Scientist: The target is a 2OG-Fe(II) oxygenase from Pseudomonas.

Target sequence: MSNPLHTDNILRDGSGSGLAVTAVKHQLSCVVFLQECTQGGRLCIHQKTWDPSHERFKVKGELGYREDVISGSNACDYSPRRGDIYVFNPNHYHQILAVSGTTRITMGFFLGNVDDDMKKAIAWS

Starting binder sequence: RKKTRYVLKGNPKLVIRDGKLILKLLNPDDNSFTEVEIDLDVDVDDVIEIYVNDDGQLVIEYPESDVEVTVWINEDGDLVIEVEV

Structure prediction before any mutation:
């Protein structure tokens, strides 16, 4: 399994729904690695965050964005191992590089603050 | 238990690996990263519990070692990490 270059932004994706997730101010991703693949599967997280002007780079009908959107952006690159726990802001562009061999298995969820004083949060997957 | 609190600005990232809390800190002057490792002093084979507490904070807990890492976002939008050993 691999994920194309993308962001996770519930405010962008849930806009107009009327659900509590549309009030999220700040979002975190928590990912637990349960099994690494034999080759590839590196997690790359870029400094660049999503902006509405980036929609011109969206791959039509797909999750991801063209790599042009992150041109010149610094990145953190991780080789995940079984038992690692990652917590990061998923509105930064990230991708999982191509995998082969054993199955890459992760478990994850998002956490988001939903009030102005940041004392209330919701979790979803 | 001893509590230590870390407040991270900007692009917050943390990793827990082999009983260590690893933080990537962005240096805004040149966009380089400084990596800080904090030893949690746990058995790497111990069970880890992950949940959200009643205050809406992410908790990563090693119950056999009585170690707890709590993560949340404060009013300024900064990532706060509290380590209790």
């Amino acid at each position: 399994m691999s994920n194309p270059l993308h962001t996770d932004n519930i405010l962008r994706d849930g806009s107009g729904s009327g659900l509590a997730v549309t009030a999220v101010k700040h979002q975190l991703s928590c990912v637990v690695f349960l099994q690494e693949c034999t080759q590839g599967g590196r997690l790359c997280i870029h400094q660049k965050t999503w902006d509405p002007s980036h929609e011109r780079f969206k791959v039509k009908g797909e999750l991801g964005y063209r790599e042009d959107v992150i041109s010149g952006s610094n990145a953190c690159d991780y080789s995940p191992r079984r038992g690692d726990i990652y917590v990061f802001n998923p509105n930064h562009y990230h991708q999982i590089l191509a995998v082969s061999g054993t199955t890459r298995i992760t478990m994850g969820f998002f956490l988001g603050n939903v009030d102005d004083d940041m004392k209330k949060a919701i979790a979803w997957s | 238990r001893k509590k230590t609190r870390y407040v991270l600005k900007g692009n917050p990232k943390l990793v827990i690996r082999d009983g260590k809390l690893i933080l990537k800190l962005l240096n805004p002057d040149d966009n380089s990263f400084t990596e800080v490792e904090i030893d949690l002093d746990v058995d790497v084979d111990d069970v880890i519990e992950i949940y959200v507490n009643d205050d809406g904070q992410l908790v990563i807990e090693y119950p056999e070692s009585d170690v707890e890492v709590t993560v949340w976002i404060n009013e300024d939008g900064d990532l706060v990490i509290e380590v209790e050993v």

Colleague: None of these binders has been made or tested, so every structure and outcome is computed.

Scientist: The first candidate is D30M/I73E. Binder loop residue D30 grazes target N74, and I73 rests against target H26 and L28. Is complex formation favoured or disfavoured?

Colleague: Neither; predicted binding is about the same. M30 makes a backbone hydrogen bond to target N74, while E73 keeps the packing and hydrogen-bonds to target H26 and N89. These bonds may only repay the cost of displacing water. The starting design remains the template, the sequence that candidates build on.

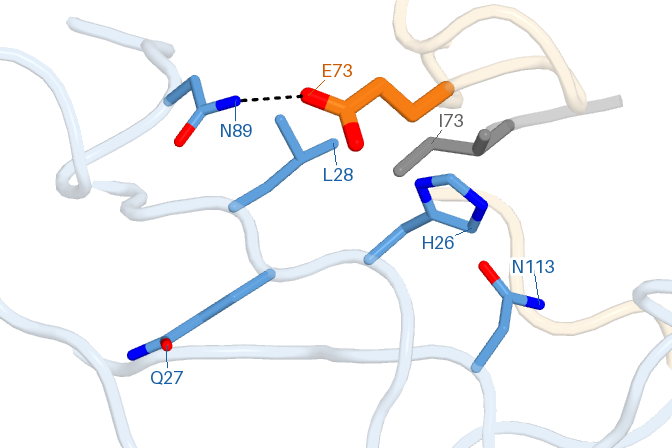
Binder change I73E beside target H26, L28 and N89, with the old side chain gray, the new one orange and target residues blue. Only one of the repeated predictions is pictured each time, with dashes for its possible hydrogen bonds; the description keeps to bonds found in a majority of the models.

Scientist: In binder strand 2, I16 pairs its backbone with target I85. R17 forms a salt bridge with target D84, hydrogen-bonds to S79 and Y86, and lies against R81. Would I16M/R17E strengthen the grip?

Colleague: No, it weakens the predicted grip. M16 keeps the pairing and adds packing on target I85. E17 still bonds to target Y86 but puts negative charge beside D84. Turning attraction into repulsion is the likely cost, though neither change is isolated.

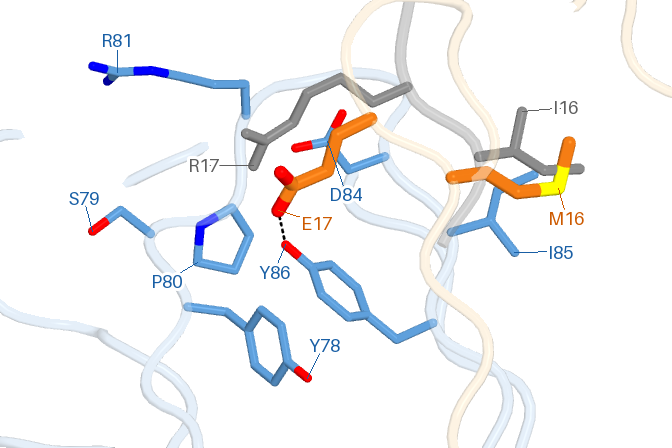
Binder changes I16M/R17E with target R81, D84, I85 and Y86.

Scientist: Binder loop residue N11 hydrogen-bonds to target Q47 and H92, and I16 has its backbone pairing with target I85. Will N11D/I16K let the binder engage more strongly?

Colleague: No, far less strongly, by prediction. No reliable bound arrangement emerges, so there are no contacts to interpret. A charge beside the hydrophobic target I85 could be costly, but the new aspartate may also contribute.

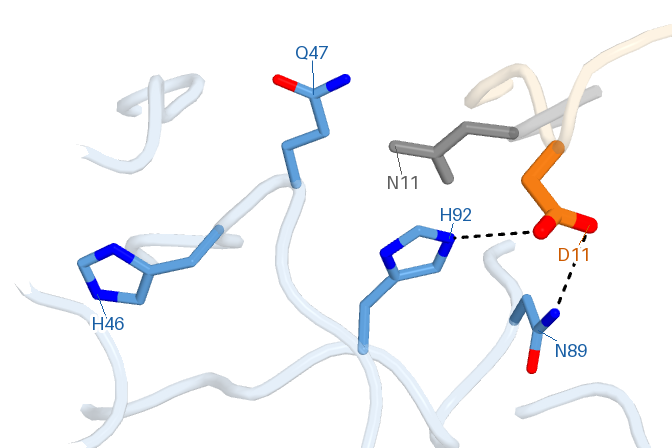
Binder change N11D with target H46, Q47, N89 and H92.

Scientist: In the binder's loops, D18 makes a salt bridge with target R81, and E75 brushes target D117 and M118. True or false: D18T/E75D binds less tightly than the template.

Colleague: True, it is predicted to bind less tightly. T18 has no lasting contact, D75 sits near the similarly charged target D115, and binder N11 loses its hydrogen bond to target Q47. Poorer charge matching at either site could be responsible.

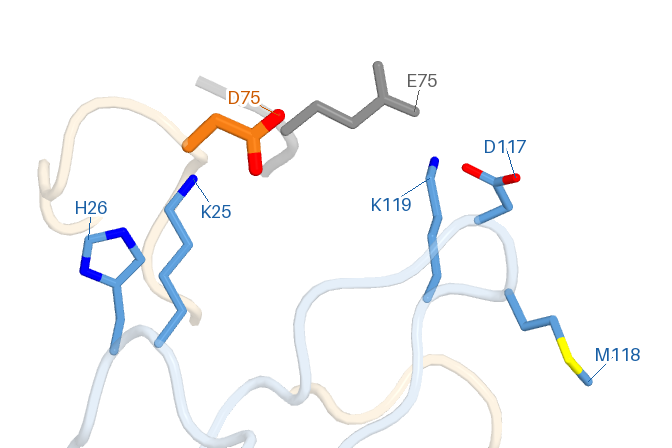
Binder change E75D near target H26, D117 and M118.

Scientist: Back in strand 2, K13 lies against target I45, C76 and Y78, while I16 pairs with target I85. Does K13F/I16L favour or disfavour complex formation?

Colleague: It favours it in the predictions, and this becomes the template. F13 settles among target L43, I45, Y78 and F88, and L16 adds packing on target I85 to the backbone pairing. An aromatic ring plausibly suits that hydrophobic patch better than a charged lysine, although the credit belongs to the pair.

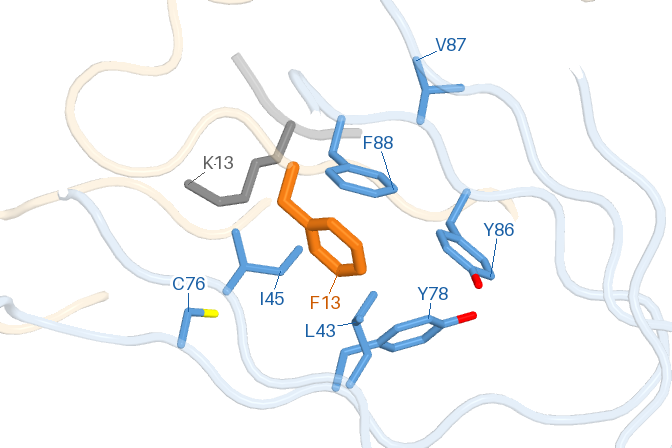
Binder change K13F among target L43, I45, Y78 and F88.

Scientist: Binder N11 now touches target I45 and bonds to its backbone. L14, in strand 2, pairs with target V87 and packs against it. Would N11Q/L14K tighten the hold?

Colleague: No, the modelled hold weakens. Q11 loses those contacts and only skims target Q47. K14 keeps both pairing and packing, but brings a charge next to the nonpolar target V87. Either effect could explain the decline.

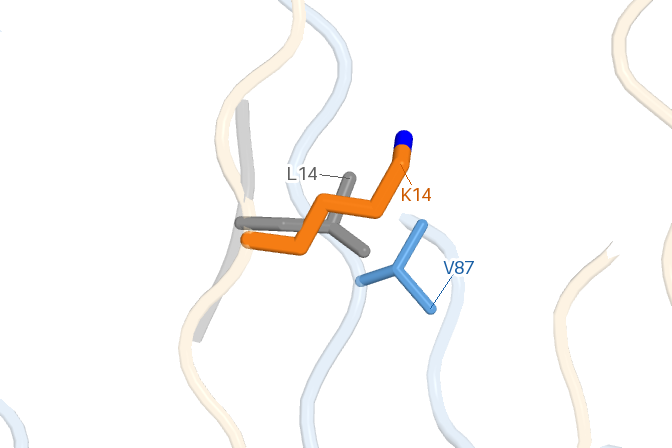
Binder change L14K beside target V87.

Scientist: Binder I50, in strand 5, contacts target I85 and F109, while binder N74, in strand 7, hardly reaches target H26. Will I50L/N74M make engagement stronger?

Colleague: No, it is expected to be about as strong. L50 keeps target I85 but loses F109, and M74 only grazes target H26 and M118. Binder L79 gains contact with target L28, so small gains and losses may cancel.

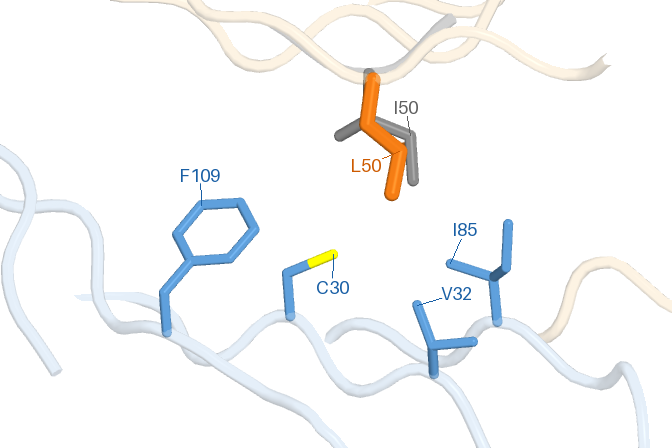
Binder change I50L with target C30, V32, I85 and F109.

Scientist: Take binder L14 again, on target V87, and binder N74, at the fringe of target H26. True or false: L14F/N74Q binds less tightly than the template.

Colleague: False; computed binding is roughly equal. F14 preserves the pairing and packing with target V87, and Q74 stays peripheral. The larger ring finds no new partner, which may be why it brings no apparent benefit.

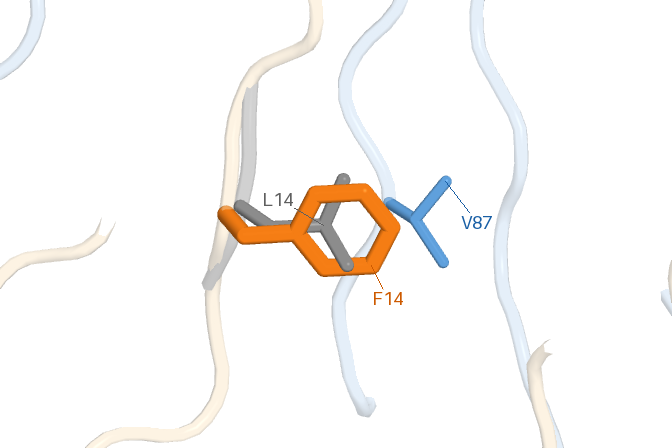
Binder change L14F beside target V87.

Scientist: K24, in binder strand 3, touches target C76 and bonds to the backbone of target D77. Binder loop residue I48 leans on target I85. Is association favoured or disfavoured by K24I/I48Q?

Colleague: Disfavoured, according to the prediction. I24 retains target C76 but cannot make the side-chain hydrogen bond, Q48 scarcely reaches target I85, and binder I50 loses target F109. Thinner hydrophobic cover around target I85 is a plausible cause, though the two changes are not separated.

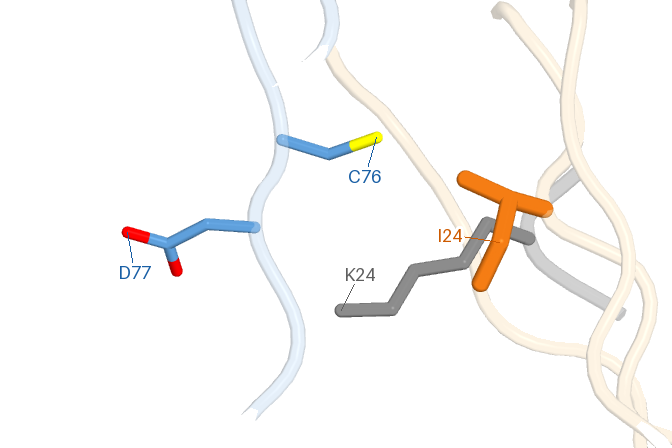
Binder change K24I near target C76 and D77.

Scientist: Binder loop residue G10 skims target Q47 and H92, and L58, in strand 6, sits on target C30, V87 and F109. Would G10M/L58I strengthen the grip?

Colleague: No, predicted binding stays roughly where it is. M10 makes little contact. I58 keeps target C30 and F109 and trades V87 for L28 and L111, apparently exchanging one hydrophobic fit for a comparable one.

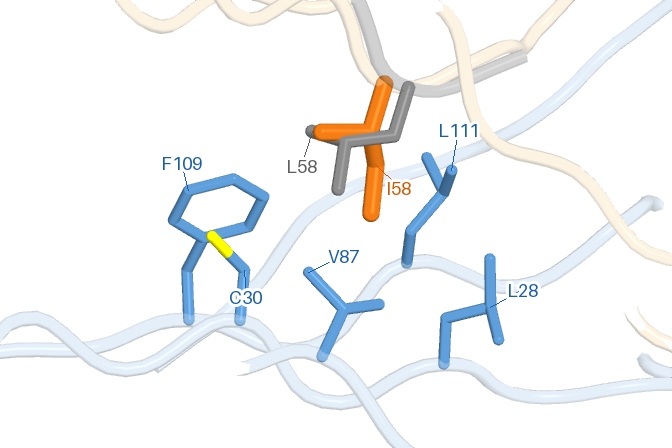
Binder change L58I among target L28, C30, V87, F109 and L111.

Scientist: Binder I50 rests on target I85 and F109, and D54 just brushes target K119. Will I50T/D54E let the binder engage more strongly?

Colleague: No, about as strongly in the model. The smaller, polar T50 has no stable target contact, E54 remains marginal, and binder D18 gains a salt bridge with target R81. Either that compensates, or the packing at binder position 50 matters little.

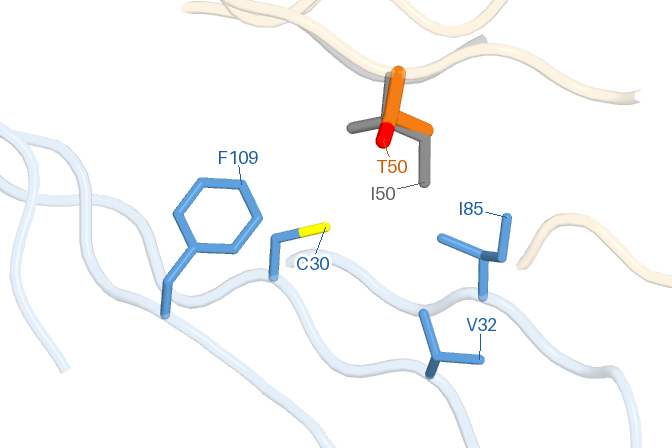
Binder change I50T with target C30, V32, I85 and F109.

Scientist: Binder F13 nestles among target L43, I45, Y78 and F88, and K24 contacts target C76 and D77. True or false: F13Y/K24Q loosens binding relative to the template.

Colleague: False; the two are predicted to bind about equally. Y13 fills much the same patch, exchanging target L43 for C76, so either ring seems acceptable. Q24 holds no steady contact, which hints that the K24I/I48Q setback owes more to position 48.

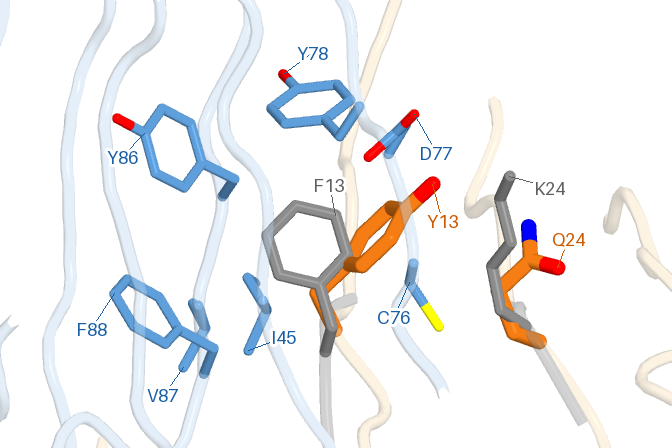
Binder changes F13Y/K24Q with target I45, C76, D77, Y78 and F88.

Scientist: G56, in binder strand 6, lies just within reach of target L111, N113 and A121, and binder N74 grazes target H26. Does G56T/N74L favour or disfavour the complex?

Colleague: Neither; predicted formation is essentially unaffected. T56 hydrogen-bonds to target N113 and the M118 backbone and touches target K120 and A121, while L74 stays peripheral. The contacts do not explain the lack of gain.

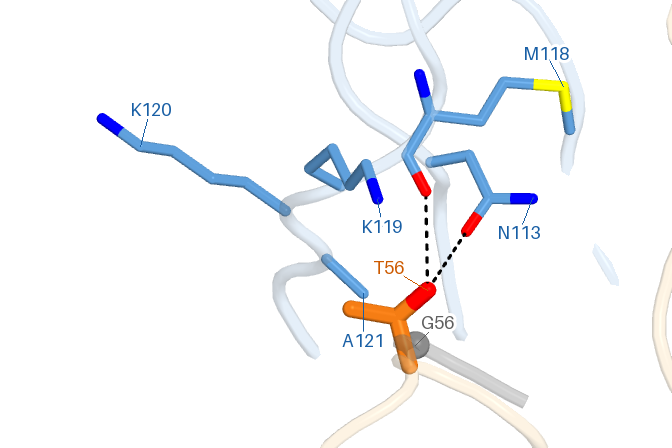
Binder change G56T near target N113, M118, K120 and A121.

Scientist: Binder loop residue P12 pairs its backbone with target N89 and touches N89 and H92. V15, in strand 2, meets target Y78 and D84. Would P12G/V15F strengthen the grip?

Colleague: Yes, it strengthens predicted binding, and this is the new template. F15 lies against target Y78 and Y86. G12 loses steady contact, but binder G10 gains a backbone hydrogen bond to target H92, and binder N31 bonds to target Q47. Aromatic packing may help, as may a more flexible loop; their shares are unknown.

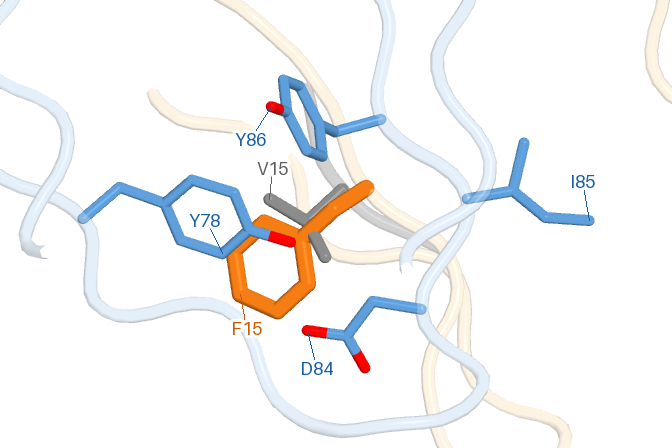
Binder change V15F with target Y78, D84, I85 and Y86.

Scientist: Binder L58 covers target C30, V87 and F109, and loop residue D76 only skirts target H26. Will L58N/D76P give stronger engagement?

Colleague: No, modelled engagement is similar. N58 touches target L28, C30 and F109, and P76 stays marginal. Binder L16, V71 and I73 gain packing on target I85, V87 and L28 respectively, perhaps offsetting a polar group in hydrophobic surroundings.

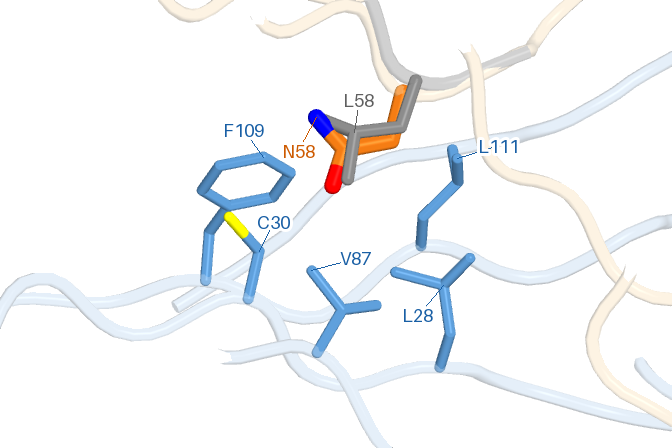
Binder change L58N among target L28, C30, V87 and F109.

Scientist: Binder R17 has its salt bridge to target D84, a bond to the S79 backbone and contact with R81. E75 makes a backbone hydrogen bond to target H26. True or false: R17F/E75K binds less tightly than the template.

Colleague: True, and the predicted loss is large. F17 lies against target Y78, R81 and D84 but makes neither polar link. K75 trades its bond for a salt bridge with target D117, and binder G10 and N11 lose their bonds to target H92 and I45 respectively. Together with I16M/R17E, this suggests the arginine matters, though it is never changed alone.

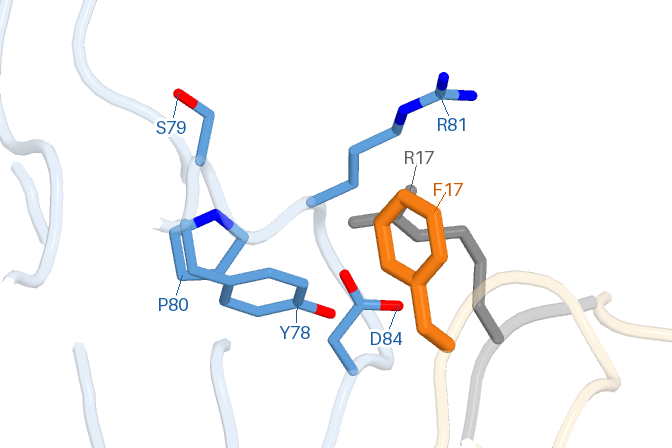
Binder change R17F near target Y78, S79, R81 and D84.

Scientist: Binder N11 bonds to the target I45 backbone and touches target I45, H46, Q47 and H92, while E75 has its backbone bond to target H26. Is complex formation favoured or disfavoured by N11M/E75I?

Colleague: Neither, as computed. M11 extends its packing to target N74 and A75 and makes a backbone bond to target Q47, but binder K24 loses target C76 and N31 loses its bond to target Q47, possibly balancing the gains. I75 keeps its backbone bond, which needs no particular side chain.

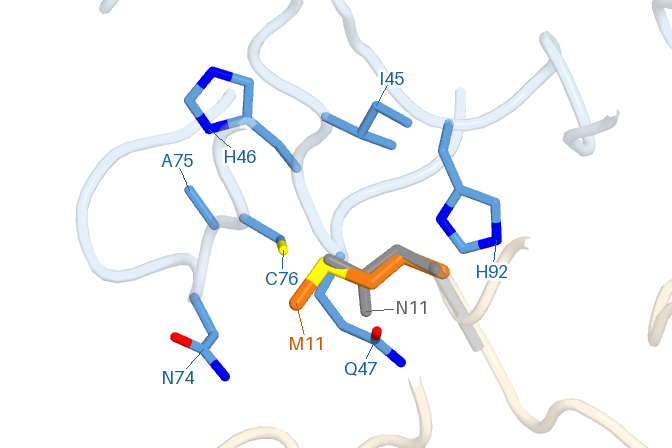
Binder change N11M with target I45, H46, Q47, N74, A75 and H92.

Scientist: Which design comes out best overall?

Colleague: The template carrying P12G/K13F/V15F/I16L. It is predicted to bind far better than the starting design, with a confidently modelled interface.

Final sequence: RKKTRYVLKGNGFLFLRDGKLILKLLNPDDNSFTEVEIDLDVDVDDVIEIYVNDDGQLVIEYPESDVEVTVWINEDGDLVIEVEV

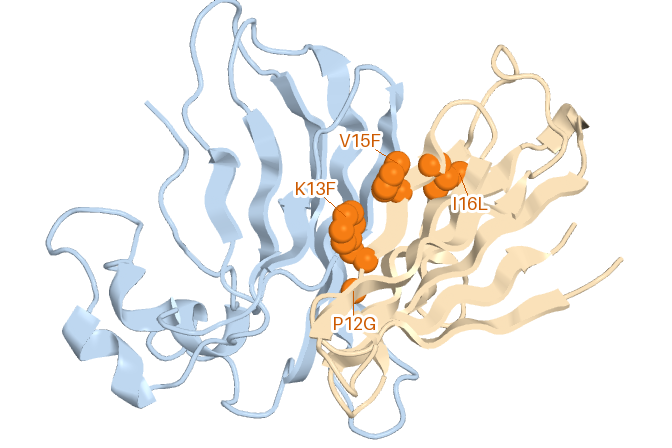
The whole final complex, with the target pale blue, the binder pale orange and side chains that differ from the start as orange spheres.

Scientist: So what does this target want from a binder?

Colleague: The predictions favour a strand that pairs with the target's own, joining the backbones of binder positions 14 and 16 to target V87 and I85. Leucine suits both positions, and phenylalanine is tolerated at 14. They also favour an aromatic ring at binder 13 against target I45, Y78 and F88, and phenylalanine at 15 against target Y78 and Y86, accompanied by glycine at 12. Arginine at binder 17 supplies the links to target D84 and S79, and a hydrophobic residue at binder 48 appears worth keeping over target I85.

Binder positions 50 and 58 add packing but tolerate substitution, and extra hydrogen bonds from 56 or 73 bring no clear predicted gain. The weaker candidates suggest avoiding lysine at binder 14 or 16, replacement of R17, a polar residue at 48, and acidic groups beside target aspartates. Because the changes all come in pairs, each single-position preference remains an inference.